# Side-chain replacements in a minibinder against Cmr5

The binder covered a mostly helical surface of Cmr5, a CRISPR type III-B/RAMP module-associated protein from Cyanobacteriota. The patch ran from a loop near the start of the target chain across several helices, where leucine, alanine and glycine lay among threonines and aromatic side chains. The 72-residue binder met it with two helices. Binding was never measured, and all structures and outcomes here were computed predictions.

Target sequence: MTTLDTRTIITPVYEALSGLRNQYNKNNTRLKEQKNQAVELYTYLATWGMMRLKAEEKALSQDGKKDVVKKYFQCLAQITSKPNLAQDSGLDTLKTLSSDEYLGLTGLGLAIAQEFGFWATAIYADITGDD

Starting binder: QKKKASKEEIKEFRKQYKAMMKRNSKRMRRQLRRYLKRKLGIVDTEDEVDELVKLNKKAYQAGLNLIVKLLQ

Predicted starting complex, target first:
Amino acid sequence: MTTLDTRTIITPVYEALSGLRNQYNKNNTRLKEQKNQAVELYTYLATWGMMRLKAEEKALSQDGKKDVVKKYFQCLAQITSKPNLAQDSGLDTLKTLSSDEYLGLTGLGLAIAQEFGFWATAIYADITGDD
Amino acid sequence: QKKKASKEEIKEFRKQYKAMMKRNSKRMRRQLRRYLKRKLGIVDTEDEVDELVKLNKKAYQAGLNLIVKLLQ
């Protein structure tokens, strides 16, 4: 499909995870942390919401999990053309959205998180994801 | 992205977006069950999973509408 399609969401996610995998190849501990966080993004977002997920960029102790949360907000910022979402000020940006804006962003964010989980299963297939 | 999408392109995008959401549905429900049990201690998770899916459906539709606006 070469027309307008869902690759607008899929491609940034695939590139983010492929990039992390290539950057940290041979660091199995960090790759396991990345896989674990990527497959859990949807459940975290669906349960706790986007502001809490944004705070995890700083609150998480495992570097591989931070990698994925940061890439997630980079993808969200790219897809929405809202670069502040990828920056430290992104929490303030989320705080000031209207209810309708926040709902729409959350829905798109859930779609992106779902793709993170799916593509992590493929890209990290050889990494066991014990937690 | 360049230009306005036609009405036919927007209809096809909506269809593909919904198919993309359905593609992972079973895995996502399994992940919700695991999270509620292991992280929050909820023993019988089916009602909670159903409620979260229901609440997030409204968000999914709003998100689809948001991205369609960005493509126009």

At the outset, the binder's first helix reached from target Asp5, past Ala111 and Gln114, to Thr43 and Trp48. Its second helix lay against target Leu103, Thr106, Leu110 and Thr80. A script chose the replacements, and each trial was built on and compared with the current lead, initially the starting binder.

## Trial 1: asparagine 24 to serine

Replacing asparagine 24 with serine left predicted binding about the same. In the first helix, both side chains rested against target Gln114, so a smaller polar group seemed adequate for that contact. Binder Arg27 lost its hydrogen bond to the backbone of target Gly117 at no evident cost. The replacement was not kept.

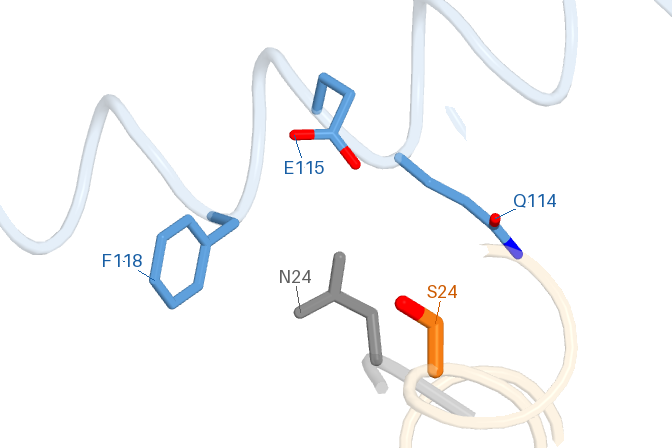
Asparagine 24 to serine beside target Gln114, Glu115 and Phe118, with the old side chain gray, the new one orange and target residues blue. In every panel, a dashed line is a polar contact in that particular model; the text goes by what most predictions agree on, which may be fewer bonds.

## Trial 2: alanine 59 to asparagine

Alanine 59 to asparagine gave a poorer predicted binder. The alanine, in the second helix, had sat against target Thr106, whereas the variant could not be placed reliably. Asparagine suits helices less well than alanine and holds its amide close to the backbone, either of which may have disturbed the fit. Ala59 stayed.

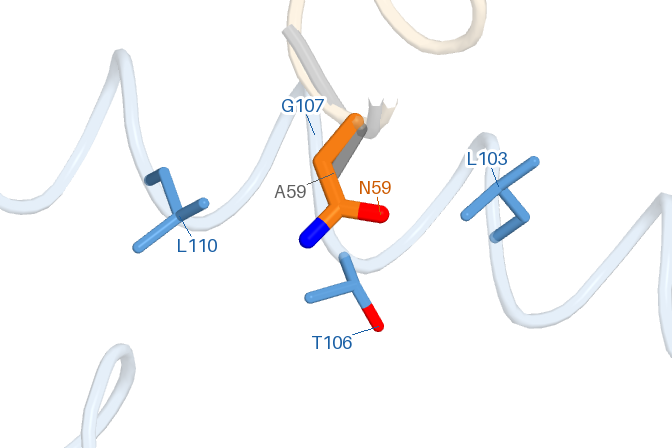
Alanine 59 to asparagine, shown with target Leu103, Thr106, Gly107 and Leu110.

## Trial 3: asparagine 56 to isoleucine, glycine 63 to valine

With asparagine 56 changed to isoleucine and glycine 63 to valine, predicted binding was far weaker. Both positions lay in the second helix, where Asn56 had contacted target Leu110 and Gly63 had skimmed Gly104, Gly107 and Leu108. The variant had no dependable bound position. Glycines facing each other let helices approach closely, so a branched valine may have wedged them apart, although the paired change could not establish this. Both replacements were dropped.

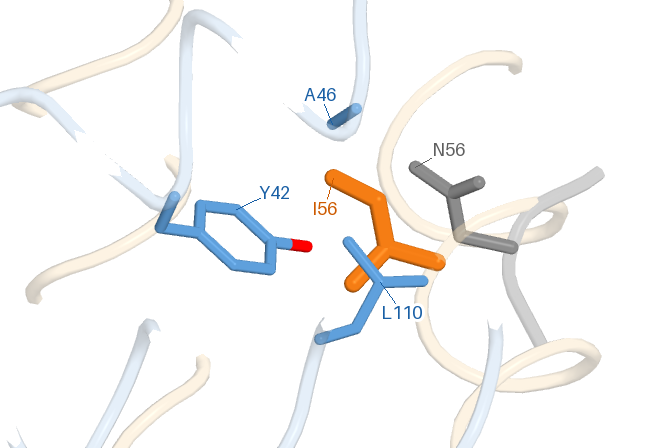
Asparagine 56 to isoleucine near target Tyr42, Ala46 and Leu110, with the variant laid onto the earlier design's pose.

## Trial 4: asparagine 24 to glutamine, asparagine 56 to histidine

The combination of asparagine 24 to glutamine and asparagine 56 to histidine underperformed in silico. The asparagines had met target Gln114 and Leu110, respectively, and the variant's placement was too uncertain to show new contacts. A longer amide at 24 or a rigid polar ring at 56 might have fitted badly, but their effects could not be separated. The current lead stood.

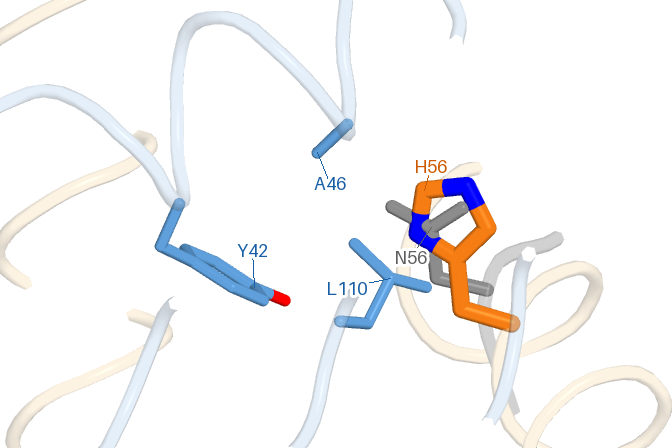
Asparagine 56 to histidine among target Tyr42, Ala46 and Leu110.

## Trial 5: tyrosine 17 to serine, methionine 28 to glutamate

Tyrosine 17 to serine, together with methionine 28 to glutamate, was computed to be highly unfavorable. Along the first helix, Tyr17 had covered target Ile9 and Ala111, while Met28 had leaned on Tyr42 and Gln114. No credible complex emerged. Removing the ring probably uncovered nonpolar surface, and glutamate may have put a charge where water could not easily reach it. Either could have been responsible, and neither was retained.

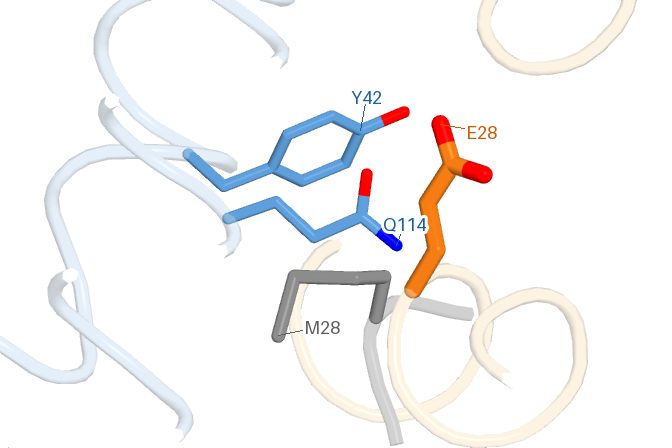
Methionine 28 to glutamate beside target Tyr42 and Gln114, with the variant superimposed on the earlier design's pose.

## Trial 6: glutamate 12 to phenylalanine, alanine 59 to lysine

Changing glutamate 12 to phenylalanine and alanine 59 to lysine made little difference in silico. In the first helix, Glu12 had made no lasting contact, and phenylalanine only grazed target Leu4 and Asp5. Lys59 kept the alanine's contact with target Thr106 and extended to Leu103 and Leu110. Size alone therefore seemed not to explain the asparagine result: lysine favors helices and can lay its hydrocarbon stem along leucines while its charge stays in water. The pair was not adopted.

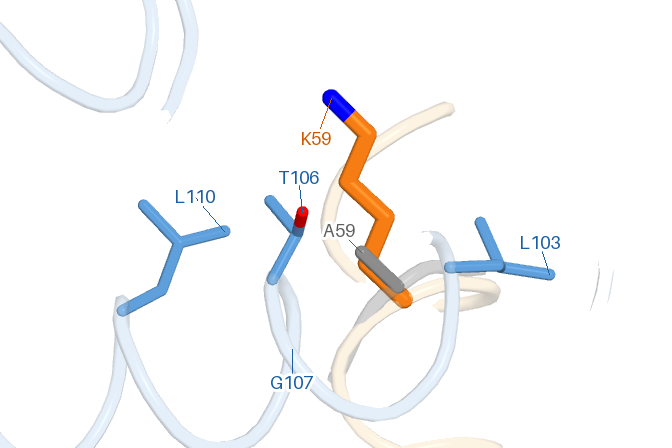
Alanine 59 to lysine, with target Leu103, Thr106, Gly107 and Leu110.

## Trial 7: alanine 5 to methionine, leucine 52 to lysine

Alanine 5 to methionine with leucine 52 to lysine produced a better predicted binder. In the binder's opening loop, methionine settled against target Leu4, which alanine had only brushed. In the second helix, lysine lay against target Thr47, where leucine had made glancing contact with Ala46 and Thr47. Greater reach plausibly helped at either site, even though binder Leu32 lost contact with target Tyr42, and binder Leu71 with target Leu4. The pair became part of the current lead, with the credit undivided.

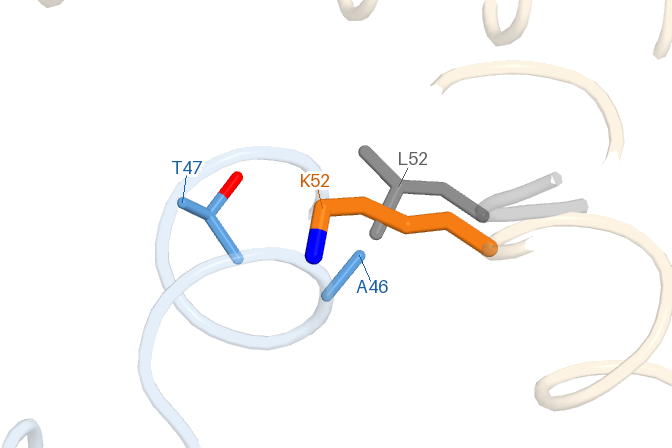
Leucine 52 to lysine next to target Ala46 and Thr47.

## Trial 8: glutamine 16 to asparagine, arginine 23 to glutamate

Predicted binding was weaker after glutamine 16 became asparagine and arginine 23 became glutamate. Position 16, in the first helix, merely traded faint contacts with target Asp5 and Thr6 for one with Leu4. Further along, Arg23 had formed a salt bridge with target Glu115, whereas glutamate found no stable partner and may have been repelled. Binder Tyr17 also left target Ile9 and Ala111, and binder Met20 left Ile9. New contacts from binder Gln31, Lys52 and Asn56 apparently did not compensate, and the pair was discarded.

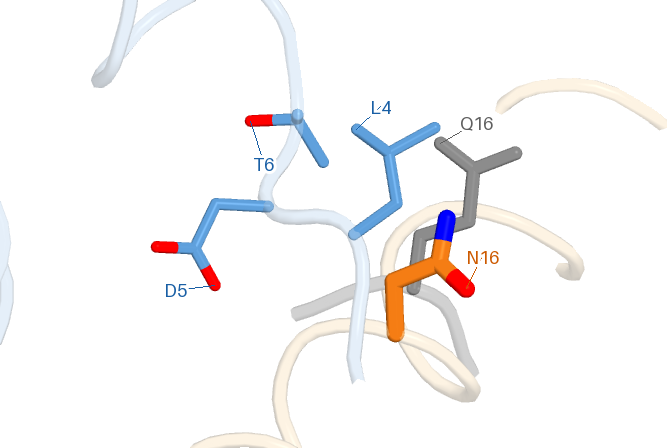
Glutamine 16 to asparagine near target Leu4, Asp5 and Thr6.

## Trial 9: tyrosine 60 to arginine

The replacement of tyrosine 60 by arginine outperformed the current lead in silico. From the second helix, tyrosine had covered target Leu110 and Ala111 and hydrogen-bonded to Gln114, while arginine made only light contact with Tyr42, Gly107 and Leu110. Its own contacts thus did not explain the gain.

Losing the rigid ring may have let the neighbors resettle. Binder Met21 gained contact with target Ala111 and Gln114, and binder Asn56 moved its hydrogen bond from target Tyr42 to the backbone of Ala46. The salt bridge from binder Arg23 disappeared, as did the contact between binder Met20 and target Ile9. Arg60 was carried forward.

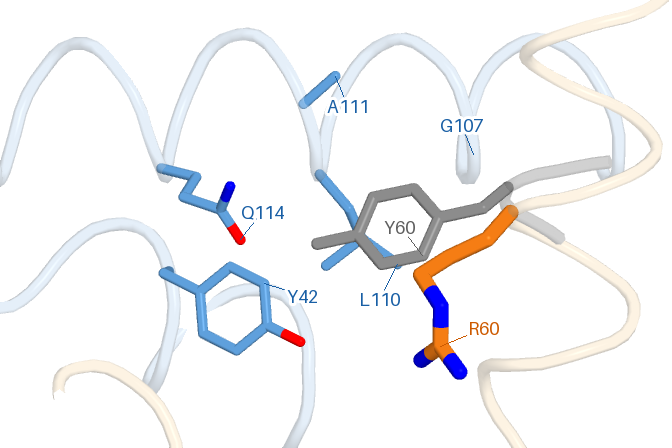
Tyrosine 60 to arginine amid target Tyr42, Gly107, Leu110, Ala111 and Gln114.

## Trial 10: methionine 5 to isoleucine, asparagine 56 to isoleucine

Methionine 5 to isoleucine plus asparagine 56 to isoleucine was computed to be roughly neutral. Ile5 preserved the contact with target Leu4. Ile56 gave up the hydrogen bond to target Ala46 but nestled against Tyr42, Ala46 and Leu110. Elsewhere, binder Glu9, Lys52 and Lys58 gained contacts, while Met21, Asn24 and Met28 withdrew from target Gln114. This tolerance of Ile56 cast suspicion on Val63 in trial 3, although the surrounding design had since changed. The current lead was unchanged.

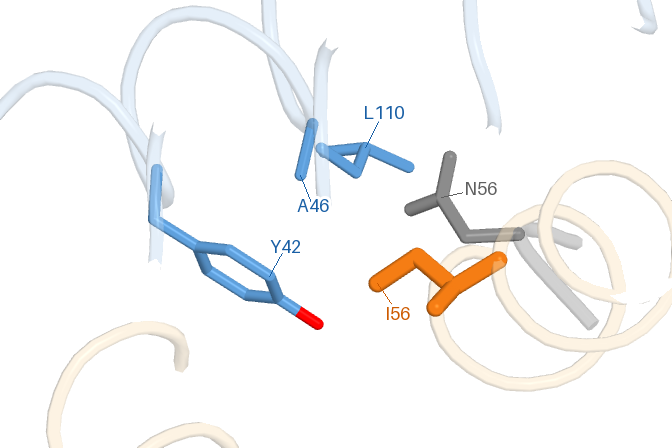
Asparagine 56 to isoleucine, shown with target Tyr42, Ala46 and Leu110.

## Trial 11: tyrosine 35 to asparagine

On its own, tyrosine 35 to asparagine weakened predicted binding. Late in the first helix, the tyrosine had spread across target Glu40, Thr43 and Thr47 and hydrogen-bonded to Trp48. Asparagine reached only Thr43, suggesting that this site needed the ring's breadth and its distant hydroxyl. Binder Lys39 also lost its salt bridge to target Glu40, though binder Arg23 regained its bridge to Glu115. Tyr35 was retained.

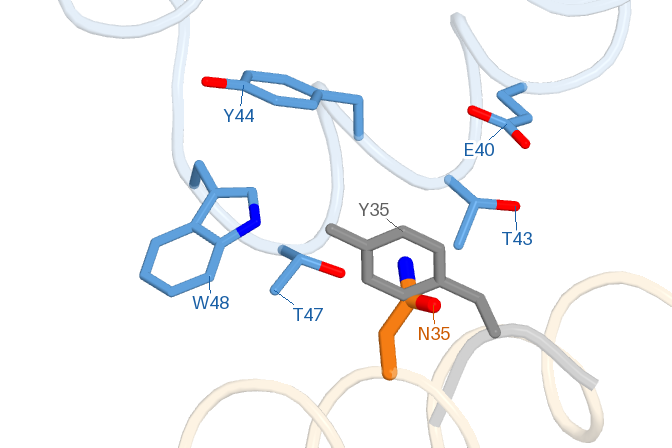
Tyrosine 35 to asparagine against target Glu40, Thr43, Tyr44, Thr47 and Trp48.

## Trial 12: arginine 38 to aspartate

Arginine 38 to aspartate had no clear effect on predicted binding. Neither side chain made a persistent target contact from this part of the first helix, which probably explained why reversing the charge mattered so little. Binder Arg23 paired with target Glu115 and binder Lys52 bonded to the backbone of Thr47, while binder Tyr35 slipped off Glu40. The replacement was set aside.

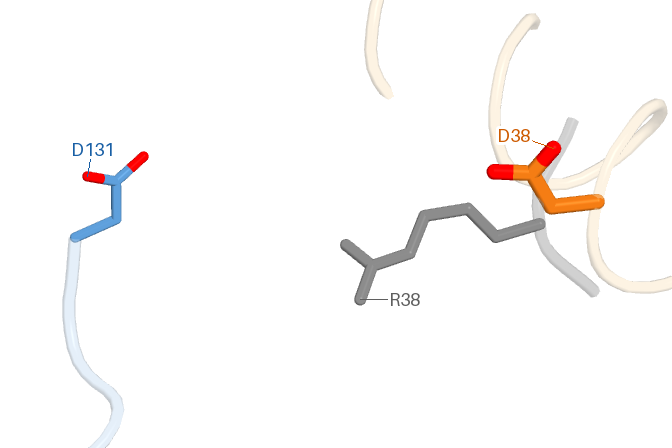
Arginine 38 to aspartate, drawn with target Asp131.

## Trial 13: leucine 32 to glutamine, isoleucine 67 to valine

A variant carrying leucine 32 to glutamine and isoleucine 67 to valine was a poorer predicted binder. Position 32, in the first helix, still met target Thr43, and position 67, in the second, still met Leu108. However, one side chain was now more polar and the other smaller, which may have loosened the fit. Binder Gln31 gained a hydrogen bond to target Thr43, while binder Met21, Asn24 and Met28 left Gln114. That same withdrawal had been tolerated in trial 10, so the contacts offered an incomplete explanation. Neither replacement was kept.

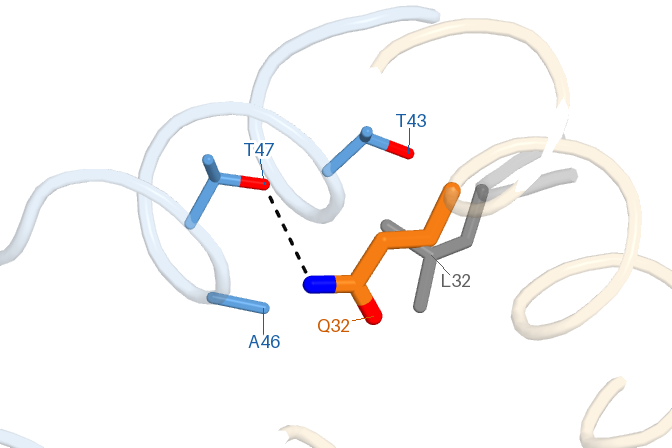
Leucine 32 to glutamine beside target Thr43, Ala46 and Thr47.

## Trial 14: methionine 20 to leucine, asparagine 56 to lysine

Methionine 20 to leucine and asparagine 56 to lysine together made predicted binding much weaker. Met20, in the first helix, had lain against target Thr6 and Glu115, with its backbone hydrogen-bonded to Gln114. Asn56 had fitted against target Ala46 and Leu110. The variant's bound arrangement was unresolved. Branched leucine may have failed to follow methionine's path, or lysine may have brought charge into a largely nonpolar site. Both were rejected.

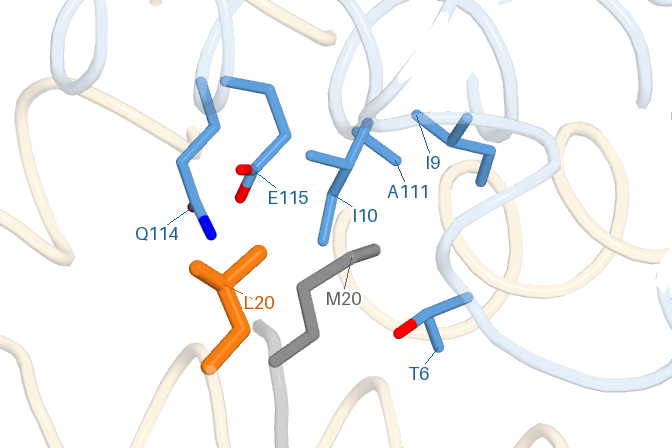
Methionine 20 to leucine near target Thr6, Ile9, Ile10, Ala111, Gln114 and Glu115, with the variant overlaid on the earlier design's pose.

## Trial 15: methionine 28 to glycine, asparagine 56 to leucine

Methionine 28 to glycine, paired with asparagine 56 to leucine, was computed to be favorable. Glycine kept only a trace of methionine's contact with target Tyr42 and Gln114. Leucine lost the hydrogen bond to target Ala46 but stayed against Ala46 and Leu110, a natural setting for a nonpolar, helix-favoring residue.

Binder Asn24 gained a backbone hydrogen bond to target Gln114 as binder Met20 lost its own, and binder Glu9 and Gln16 engaged target Leu4 and Asp5. Binder Tyr17 left target Ala111, and Met20 left Glu115. The room freed at 28 may have let the first helix shift, but neither replacement was tested alone. Both entered the current lead.

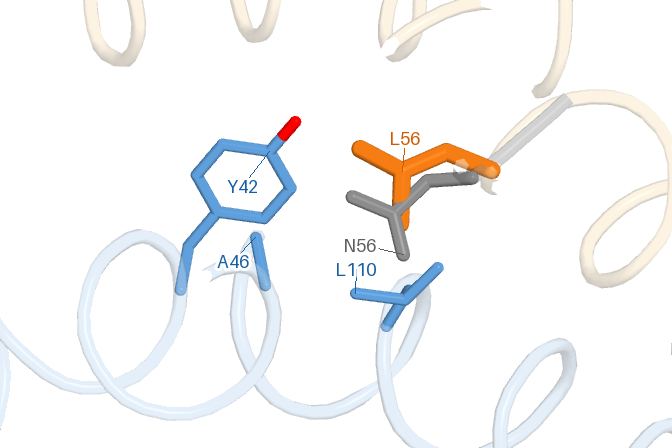
Asparagine 56 to leucine among target Tyr42, Ala46 and Leu110.

## Trial 16: leucine 66 to tyrosine

With leucine 66 changed to tyrosine, the design underperformed badly in silico. The leucine, in the second helix, had fitted against target Gly104 and Leu108, and the variant could not be positioned with any certainty. A long, rigid ring with a polar tip was probably too much for this close nonpolar contact. Leu66 remained.

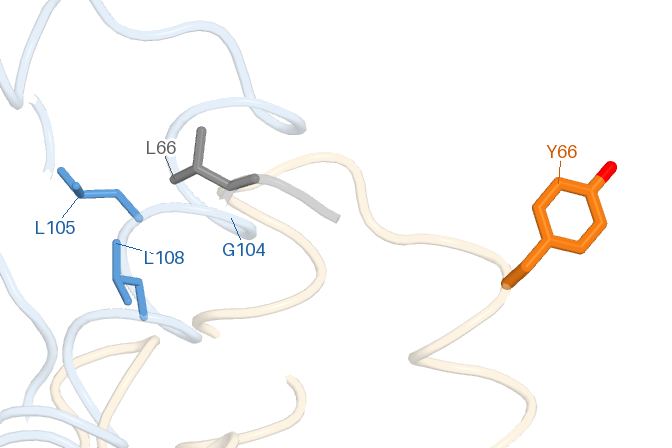
Leucine 66 to tyrosine beside target Gly104, Leu105 and Leu108, with the variant placed on the earlier design's pose.

## The final design

The best design came from trial 15 and was a far better predicted binder than the start, with a confidently modelled interface. It carried alanine 5 to methionine, methionine 28 to glycine, leucine 52 to lysine, asparagine 56 to leucine and tyrosine 60 to arginine. In this complex, binder Arg60 hydrogen-bonded to target Tyr42 and Gln114, and binder Lys52 to the backbone of target Ala46.

Final binder: QKKKMSKEEIKEFRKQYKAMMKRNSKRGRRQLRRYLKRKLGIVDTEDEVDEKVKLLKKARQAGLNLIVKLLQ

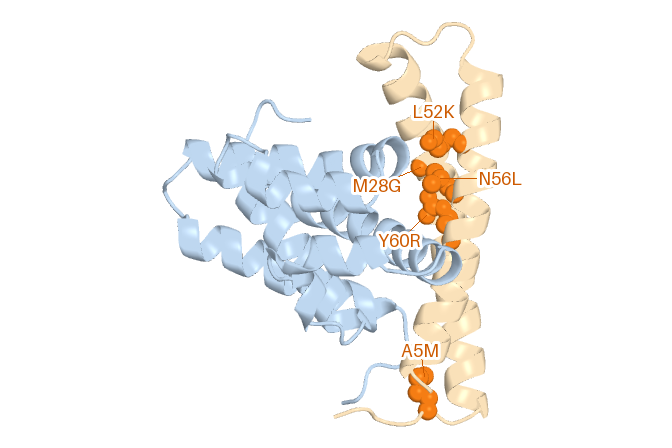
The whole final complex, with the target pale blue, the binder pale orange and side chains that differ from the start as orange spheres.

## What this target wants from a binder

On the second helix, the predictions favored aliphatic side chains: leucine at binder position 56 against target Ala46 and Leu110, leucine at 66 against Gly104 and Leu108, and isoleucine at 67 against Leu108. Alanines at 59 and 62 sufficed beside target Leu103, and Leu70 covered target Thr80. Long, flexible, basic side chains suited binder positions 52 and 60, where they could reach hydrogen-bonding partners.

On the first helix, the predictions favored tyrosine at 35, spanning target Thr43, Thr47 and Trp48. Binder Tyr17 and Met20 covered target Ile9 and Thr6, and a small polar residue at 24 served Gln114. A sizeable nonpolar residue at loop position 5 suited target Leu4, while position 28 needed no side chain when paired with Leu56.

The clearest things to avoid, each computed alone, were tyrosine at binder position 66 and asparagine at 35 or 59. Paired trials also argued, less certainly, against bulk at 63, a small residue at 17, leucine at 20, negative charge at 23 or 28, glutamine at 32, valine at 67, and histidine or lysine at 56. Changes at the peripheral positions 12 and 38 brought no predicted gain.